The target is a glyoxalase/fosfomycin resistance/dioxygenase domain-containing protein: MSDWEAVPVLAALDLNELVDFYTNKLGFHCDNIVPNEYAIISRGEAEIHFWACNDQYIAEHTSCYIFVKEIQSVFQELQAQTEVSPLTETSWGMLEFHLIDPSGNLLKFGQPV

The starting binder is a nanobody: QVQLVESGGALVQPGGSLRLSCAASGFTFSFSNMYWYRQAPGKEREWVAGITGSKTSRSYEDSVKGRFTISRDDARNTVYLQMNSLKPEDTAVYYCAKRDLSDDSLGAYYWGQGTQVTVSS

The two are predicted to dock like this:
Amino acid sequence: MSDWEAVPVLAALDLNELVDFYTNKLGFHCDNIVPNEYAIISRGEAEIHFWACNDQYIAEHTSCYIFVKEIQSVFQELQAQTEVSPLTETSWGMLEFHLIDPSGNLLKFGQPV
Amino acid sequence: QVQLVESGGALVQPGGSLRLSCAASGFTFSFSNMYWYRQAPGKEREWVAGITGSKTSRSYEDSVKGRFTISRDDARNTVYLQMNSLKPEDTAVYYCAKRDLSDDSLGAYYWGQGTQVTVSS
């Protein structure tokens, strides 16, 4: 494993609302929050940061891709909590689905076929 | 099939009030974030307000904060925009919108046909 790790930083139009969505709907833990500025959340090895944003265009054009090991189980869990796209197989060998969070960020989930 | 039908647009005087409605069908409404956009003549469509699914959290573009209120009635599959203290610069076609999850392209939406709001004396 490389000693470099990338961490997505997503836009939050309402920081508290967005952290609440990830913790209560997507099963993340809030590791740290600076009110109206920044937040750090995690689930397993996935870590995501949020910055306070006042531009809806930026938020709806920000995205993040999460690799998961058991995508069928993740899909079943998340579709009971929020609207998700169908789980499909891509032409490049991934099973994938995605969702849109309250700020408009695109969150993609994938597992190699 | 996703359908969004706006209504309630009218001609009003400056300082007046208006309530827009959007009837939605073809998806699980209570899970879906809903948005209002508007488009003035010669301008690009711009975001106005958003409301989350079952949590009813709300957000607004700065120029409408304190004047506009978005709300939803999940039993009637309807989203509303209450517009108070209307100004001539609020004149636009108002669109109800939902993110298009059939496409993982950024910024993709389903749109209604729009309802015209005109603010002039």

All structures and binding outcomes here are computed rather than measured. Numbering is sequential along each chain and follows no antibody scheme.

The site is a patch of strands flanked by acidic helices and loops. The binder's CDR3 lies across target H98, I100, L106 and K108 and reaches E60 and H61 on a helix. CDR2 meets target E17 and D20 on another helix, while CDR1 and binder K98 engage target E83 in a loop. Framework W47 rests against target Q56.

Trial 1 is S32Y, in CDR1, where the serine hydrogen-bonds to target E83. Carrying S32Y, the nanobody is predicted to bind more strongly than the start, and it becomes the current lead. The tyrosine keeps the bond and also packs against E83. The pose shifts, bringing binder Y35 onto target Q56 and E60 and taking binder F31 off T82 and E83, so the gain may owe as much to repositioning as to the ring.

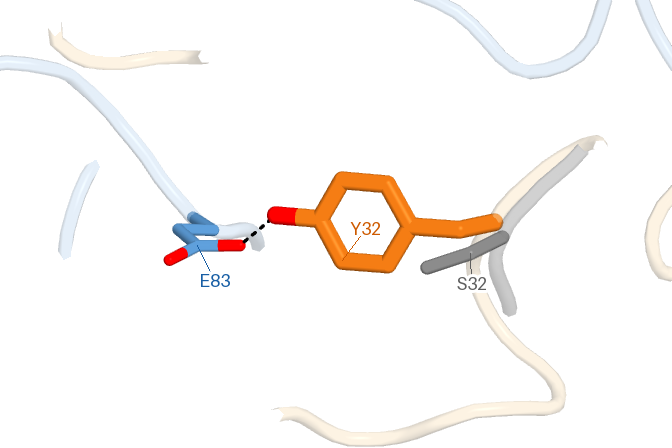
S32Y beside target E83, with the old binder laid onto the new pose, the old side chain gray, the new one orange and the target blue. These views use one predicted model apiece and draw its polar contacts as dashes; the description keeps to bonds found in a majority of the models.

Trial 2, L106F, changes a CDR3 leucine that sits against H61 and the target's own L106. Predicted binding worsens sharply. No reliable pose emerges, but a rigid ring may be too bulky for the space that leucine fills.

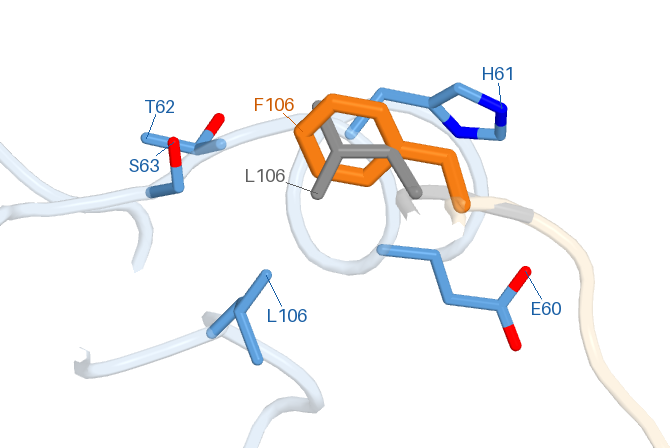
Binder L106F among target E60, H61, T62, S63 and L106.

Trial 3, T56R, replaces a CDR2 threonine hydrogen-bonded to target D14. The computed result is much weaker binding, with no dependable placement of the binder. Arginine might seem suited to this acidic stretch, but its length probably costs more than its charge returns.

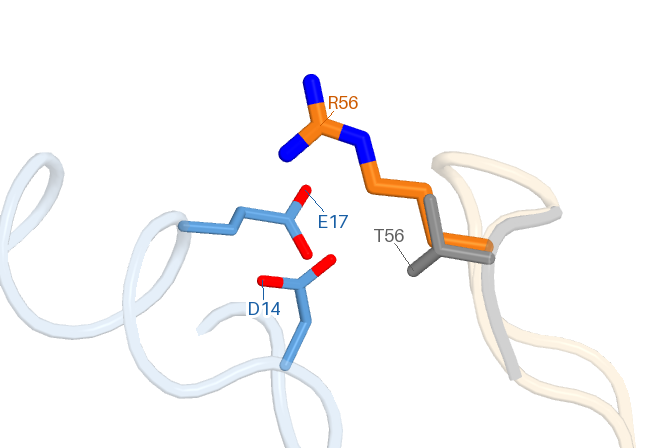
T56R near target D14 and E17.

Trial 4 is Y35H+I51N+D104N. Binder Y35 packs and hydrogen-bonds with target Q56 and E60, and the I51 backbone bonds to Q56. Binder D104 lies against target H98 and forms a salt bridge with K108, close to the like-charged E96. With these mutations, the binder is expected to bind far more loosely. Its pose is uncertain; losing the salt bridge could contribute, as could making the normally buried position 51 polar.

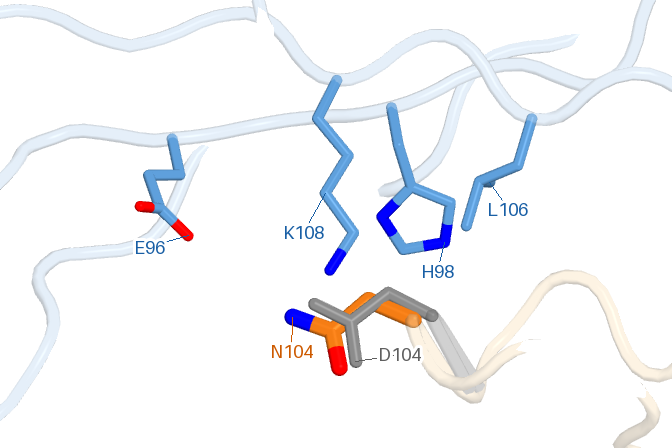
D104N with target E96, H98, L106 and K108.

Trial 5 looks at Y32S+Y35R+T56S, where the old residues hydrogen-bond to target E83, to Q56 and E60, and to D14, respectively. The predicted call is greatly reduced binding. Without a trustworthy pose, the contacts cannot say which mutation is responsible.

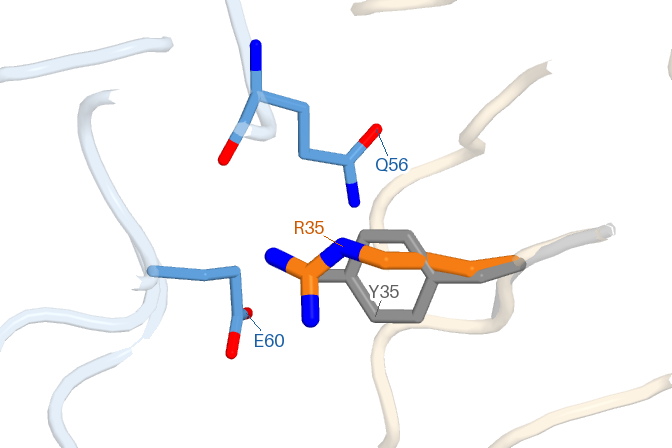
Y35R near target Q56 and E60, with the variant laid onto the earlier pose.

Trial 6 is S54Y+T56G+S57T, all in CDR2. S54 hydrogen-bonds to target E17 and T56 to target D14, while S57 only grazes target L13 and Q56. In this variant the modelled hold on the target is stronger, and it becomes the current lead. Y54 bonds to target D20 and packs against D20, F21, K25 and P102. T57 rests on D14 and takes over the bond to E17, which G56 hardly reaches, and binder F31 returns to the target loop. The broad surface covered by the tyrosine is a plausible source of the gain, though this trial does not isolate it.

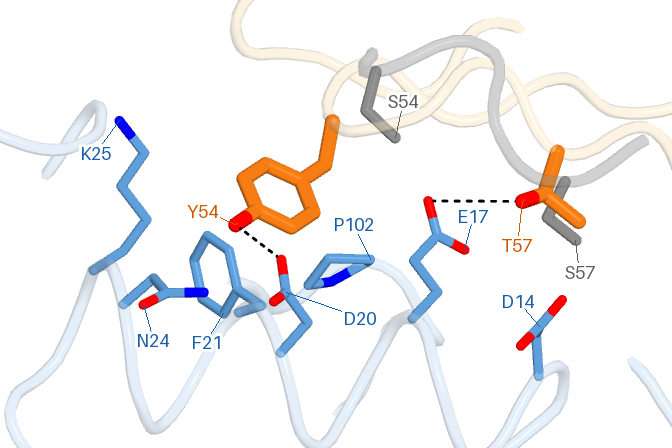
S54Y and S57T with target D14, E17, D20, F21, K25 and P102, the old binder laid onto the new pose.

Trial 7, T28Y+Y54E, changes a CDR1 threonine that just brushes target E83 and the tyrosine lying on target D20, F21, K25 and P102. Carrying both, the nanobody is predicted to be a much weaker binder than the current lead. It finds no convincing pose. Trading the ring for a carboxylate near an acidic helix looks costly, but T28Y may share the blame.

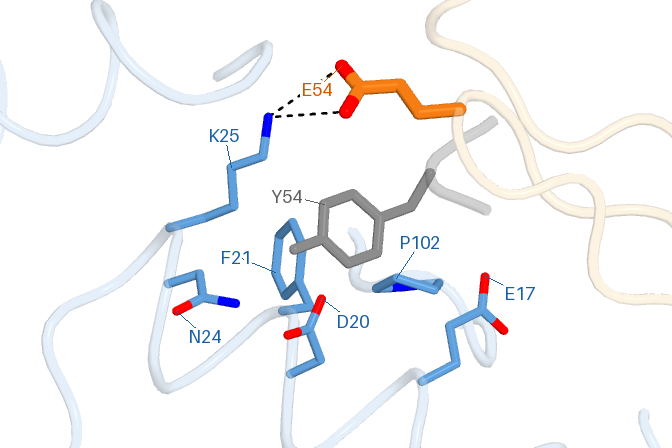
Y54E among target E17, D20, F21, N24, K25 and P102.

Trial 8 is Y35L+Y54E+D103H. In the current lead, Y35 hydrogen-bonds to target E60, Y54 covers the patch around target F21, and D103 skims target H98. Predicted binding improves, and all three mutations are carried forward. L35 packs against target Q56 and E60, H103 makes a backbone hydrogen bond to H98, and binder W47 gains target D55 and Y57. E54 gives up the tyrosine's contacts and sits near the like charge of target E17, so the gains elsewhere probably outweigh a local penalty.

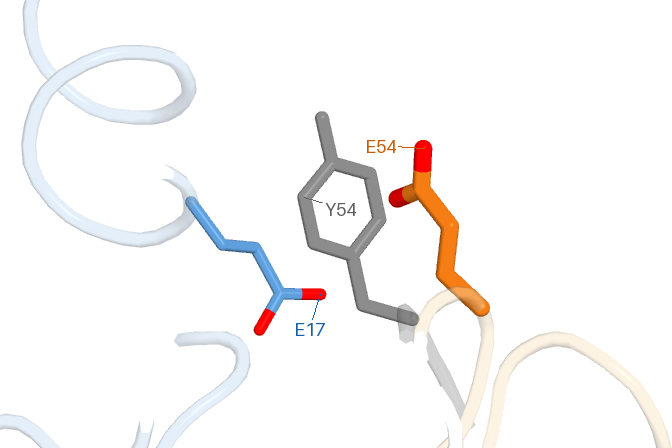
Y54E beside target E17, with the old binder laid onto the new pose.

Trial 9 is G50L+D104W+Y109L. G50 lies at the edge of target Q56, D104 pairs with target K108, and Y109 hydrogen-bonds to target E60. Computed binding is far weaker, and the pose is unresolved. The new side chains cannot reproduce the salt bridge or the hydroxyl's bond, and leucine may crowd position 50.

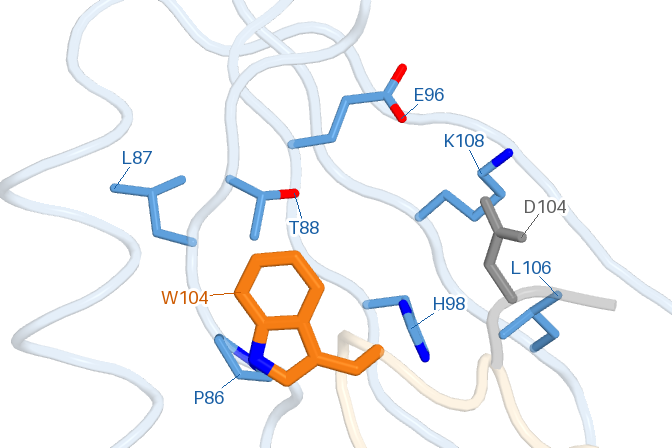
D104W near target E96, H98, L106 and K108, with the variant laid onto the earlier pose.

Trial 10 is Y32V+K55Q+S59T. Y32 hydrogen-bonds to target E83, K55 leans on target E17, and S59 bonds to the backbone of target Q56. Once these are changed, the binder is expected to bind much more loosely. V32 and T59 keep no consistent contact, Q55 scarcely meets E17, and binder L35 leaves target E60. Shedding hydrogen bonds and a positive charge against an acidic surface likely explains the drop.

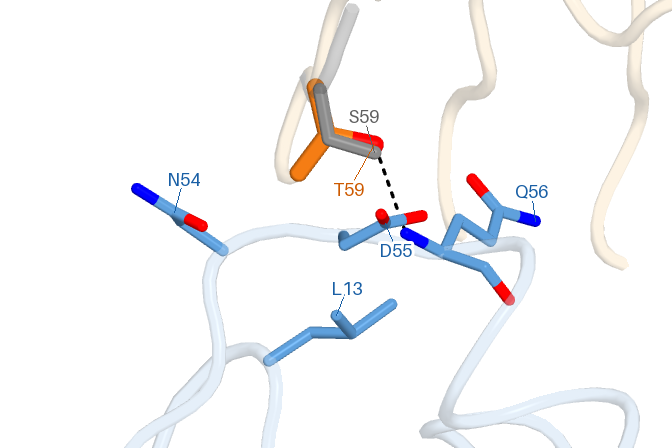
S59T with target L13, N54, D55 and Q56.

Trial 11 looks at T52S+H103D+G107D. T52 lightly touches target L13, Q56 and P102, H103 has its backbone bond to target H98, and G107 sits just within reach of target E60 and H61. The prediction is a large reduction in binding. No firm pose is available, though the added carboxylates could be repelled by target acids such as E60.

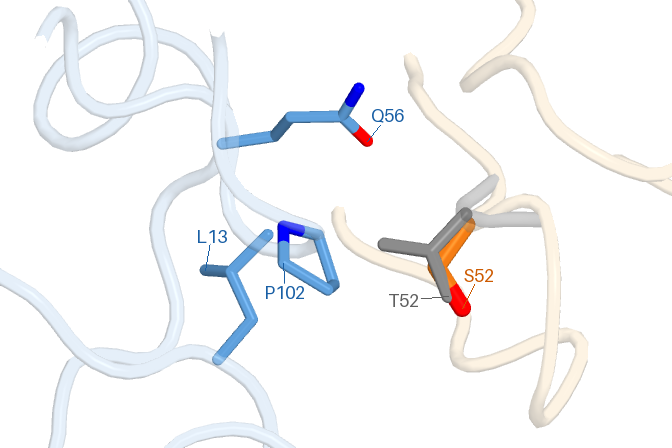
T52S near target L13, Q56 and P102, with the variant laid onto the earlier pose.

Trial 12, L35R+K55R, replaces the leucine against target Q56 and E60 and the lysine against target E17. In this variant the modelled hold is far weaker, with no well-defined pose. Both variants containing R35 fare badly, hinting that it fits poorly despite the nearby acid, but neither tests it alone.

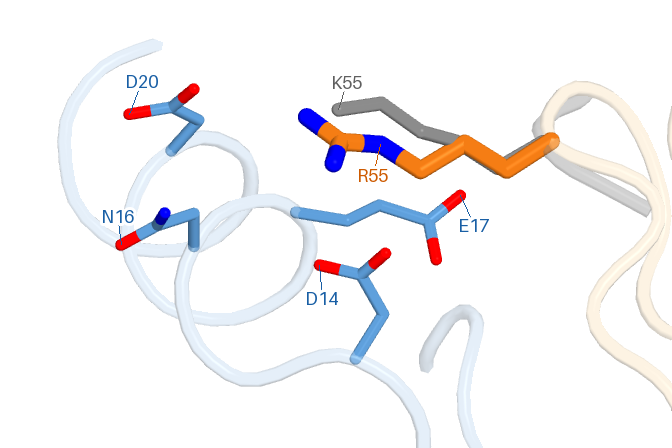
K55R near target D14, N16, E17 and D20, with the variant laid onto the earlier pose.

Trial 13, G50N+D104N+Y109E, revisits the glycine near target Q56, the aspartate paired with target K108 and the tyrosine bonded to target E60. Carrying these, the nanobody is predicted to bind far more weakly than the current lead. It cannot be placed with confidence. The lost salt bridge and a new carboxylate near E60 are both plausible causes.

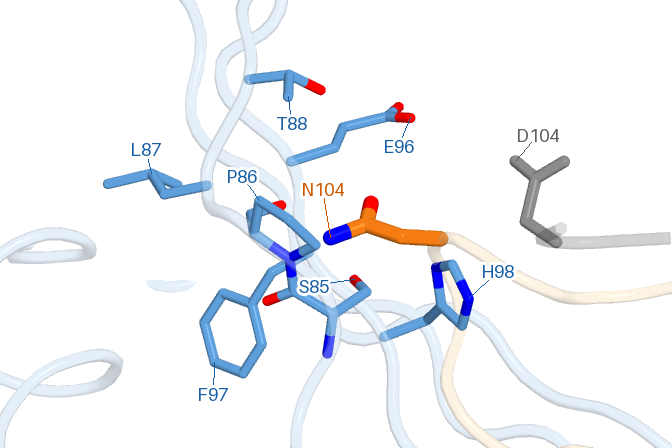
D104N near target S85 to T88 and E96 to H98, with the variant laid onto the earlier pose.

Trial 14 is Y32S alone, removing the tyrosine that hydrogen-bonds to target E83. Predicted binding worsens, and the current lead stays. Serine keeps the bond, and binder F31 and N33 regain packing on target T82, E83 and P102, but binder L35 loses Q56 and E60, and W47 loses target D55. Residue 32 therefore seems to influence how the whole binder sits.

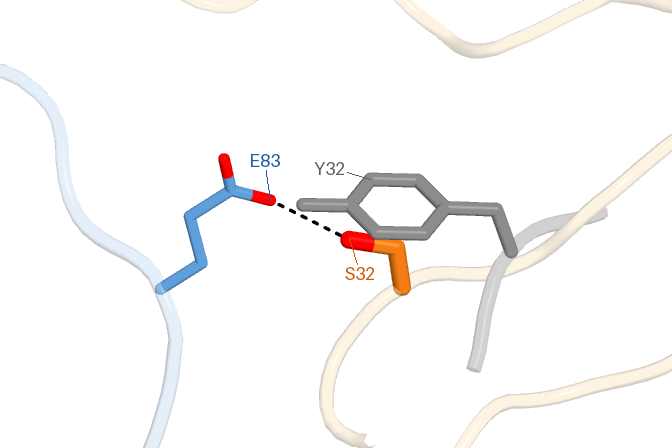
Y32S beside target E83.

Trial 15, Y32S+E54Y, changes the same tyrosine at target E83 together with the glutamate near target E17. Computed binding is tighter, making this the current lead. S32 bonds to E83, Y54 recovers its bond to target D20 and its packing on D20, F21, K25 and P102, and binder F31 spreads over target Q81, T82 and E83. L35 and W47 lose the same contacts as in trial 14. Only E54Y separates the two variants, so in this background the credit goes to tyrosine, probably through added packing and relief of repulsion.

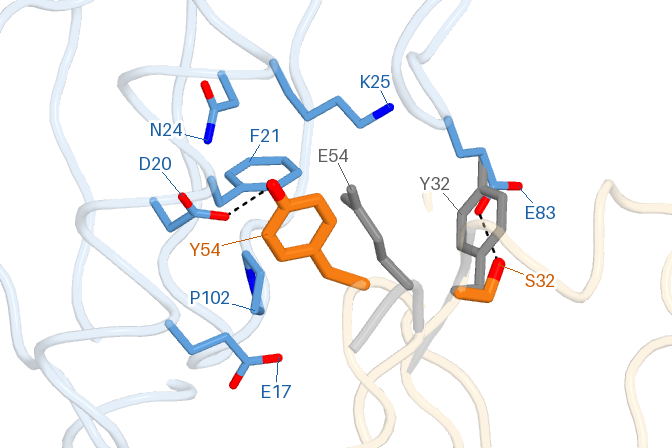
E54Y and Y32S with target E17, D20, F21, K25, E83 and P102, the old binder laid onto the new pose.

Trial 16 is F31Q+S32R+K98Y. F31 covers target Q81 to E83, while S32 hydrogen-bonds to E83 and K98 forms a salt bridge with it. With these mutations, the binder is expected to bind much more loosely. R32 makes its own salt bridge to E83, but Q31 and Y98 have no lasting contact with the target. The new ion pair apparently cannot replace both the aromatic packing and the lysine.

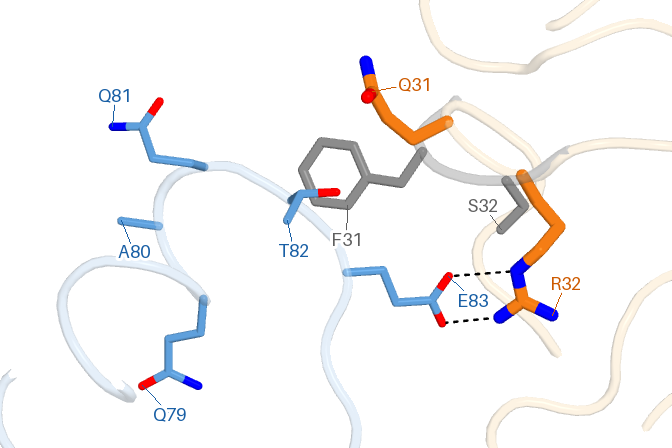
F31Q and S32R with target Q79, A80, Q81, T82 and E83.

The best design overall comes from trial 15. It differs from the start by Y35L+S54Y+T56G+S57T+D103H and is predicted to bind far better, with a confidently modelled interface.

Its sequence is: QVQLVESGGALVQPGGSLRLSCAASGFTFSFSNMLWYRQAPGKEREWVAGITGYKGTRSYEDSVKGRFTISRDDARNTVYLQMNSLKPEDTAVYYCAKRDLSHDSLGAYYWGQGTQVTVSS

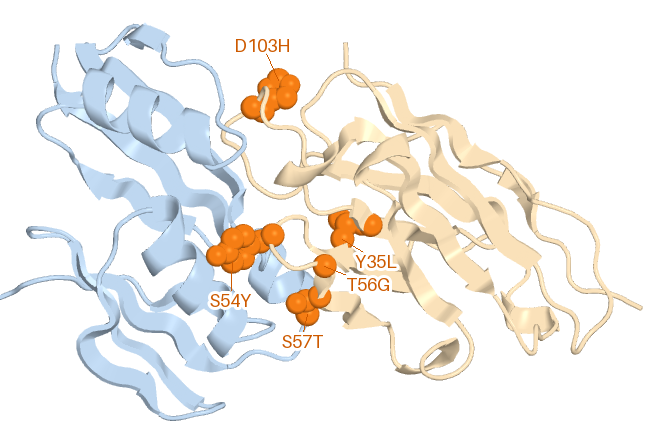
The whole final complex, with the target pale blue, the binder pale orange and the side chains that differ from the start as orange spheres.

The predictions favor a binder that combines hydrophobic packing with well-placed partners for the target's acids. In CDR2, the clearest preference is for tyrosine at 54, covering target F21, K25 and P102 and bonding to D20. Beside it, binder T52 and T57 offer hydroxyls to target E17, K55 pairs with D20, and position 56 stays small. At the target's E83 loop, the favored set is an aromatic at 31, lysine at 98 and a hydroxyl at 32, where tyrosine beats serine in the single comparisons although the best design has serine.

In CDR3, the predictions favor keeping leucines at 101 and 106 against the target's strands, R99 and Y109 at target E60, and D104 at target K108. Of these, only binder L106 is tested alone. They argue against phenylalanine at 106 and arginine at 56 and, less directly, against arginine at 35, larger residues at 50, loss of the aspartate at 104 and new acids near target E60. Although the site is acidic, every variant that introduces an arginine is predicted to bind much more weakly, which suggests that charge helps only where the side chain also fits.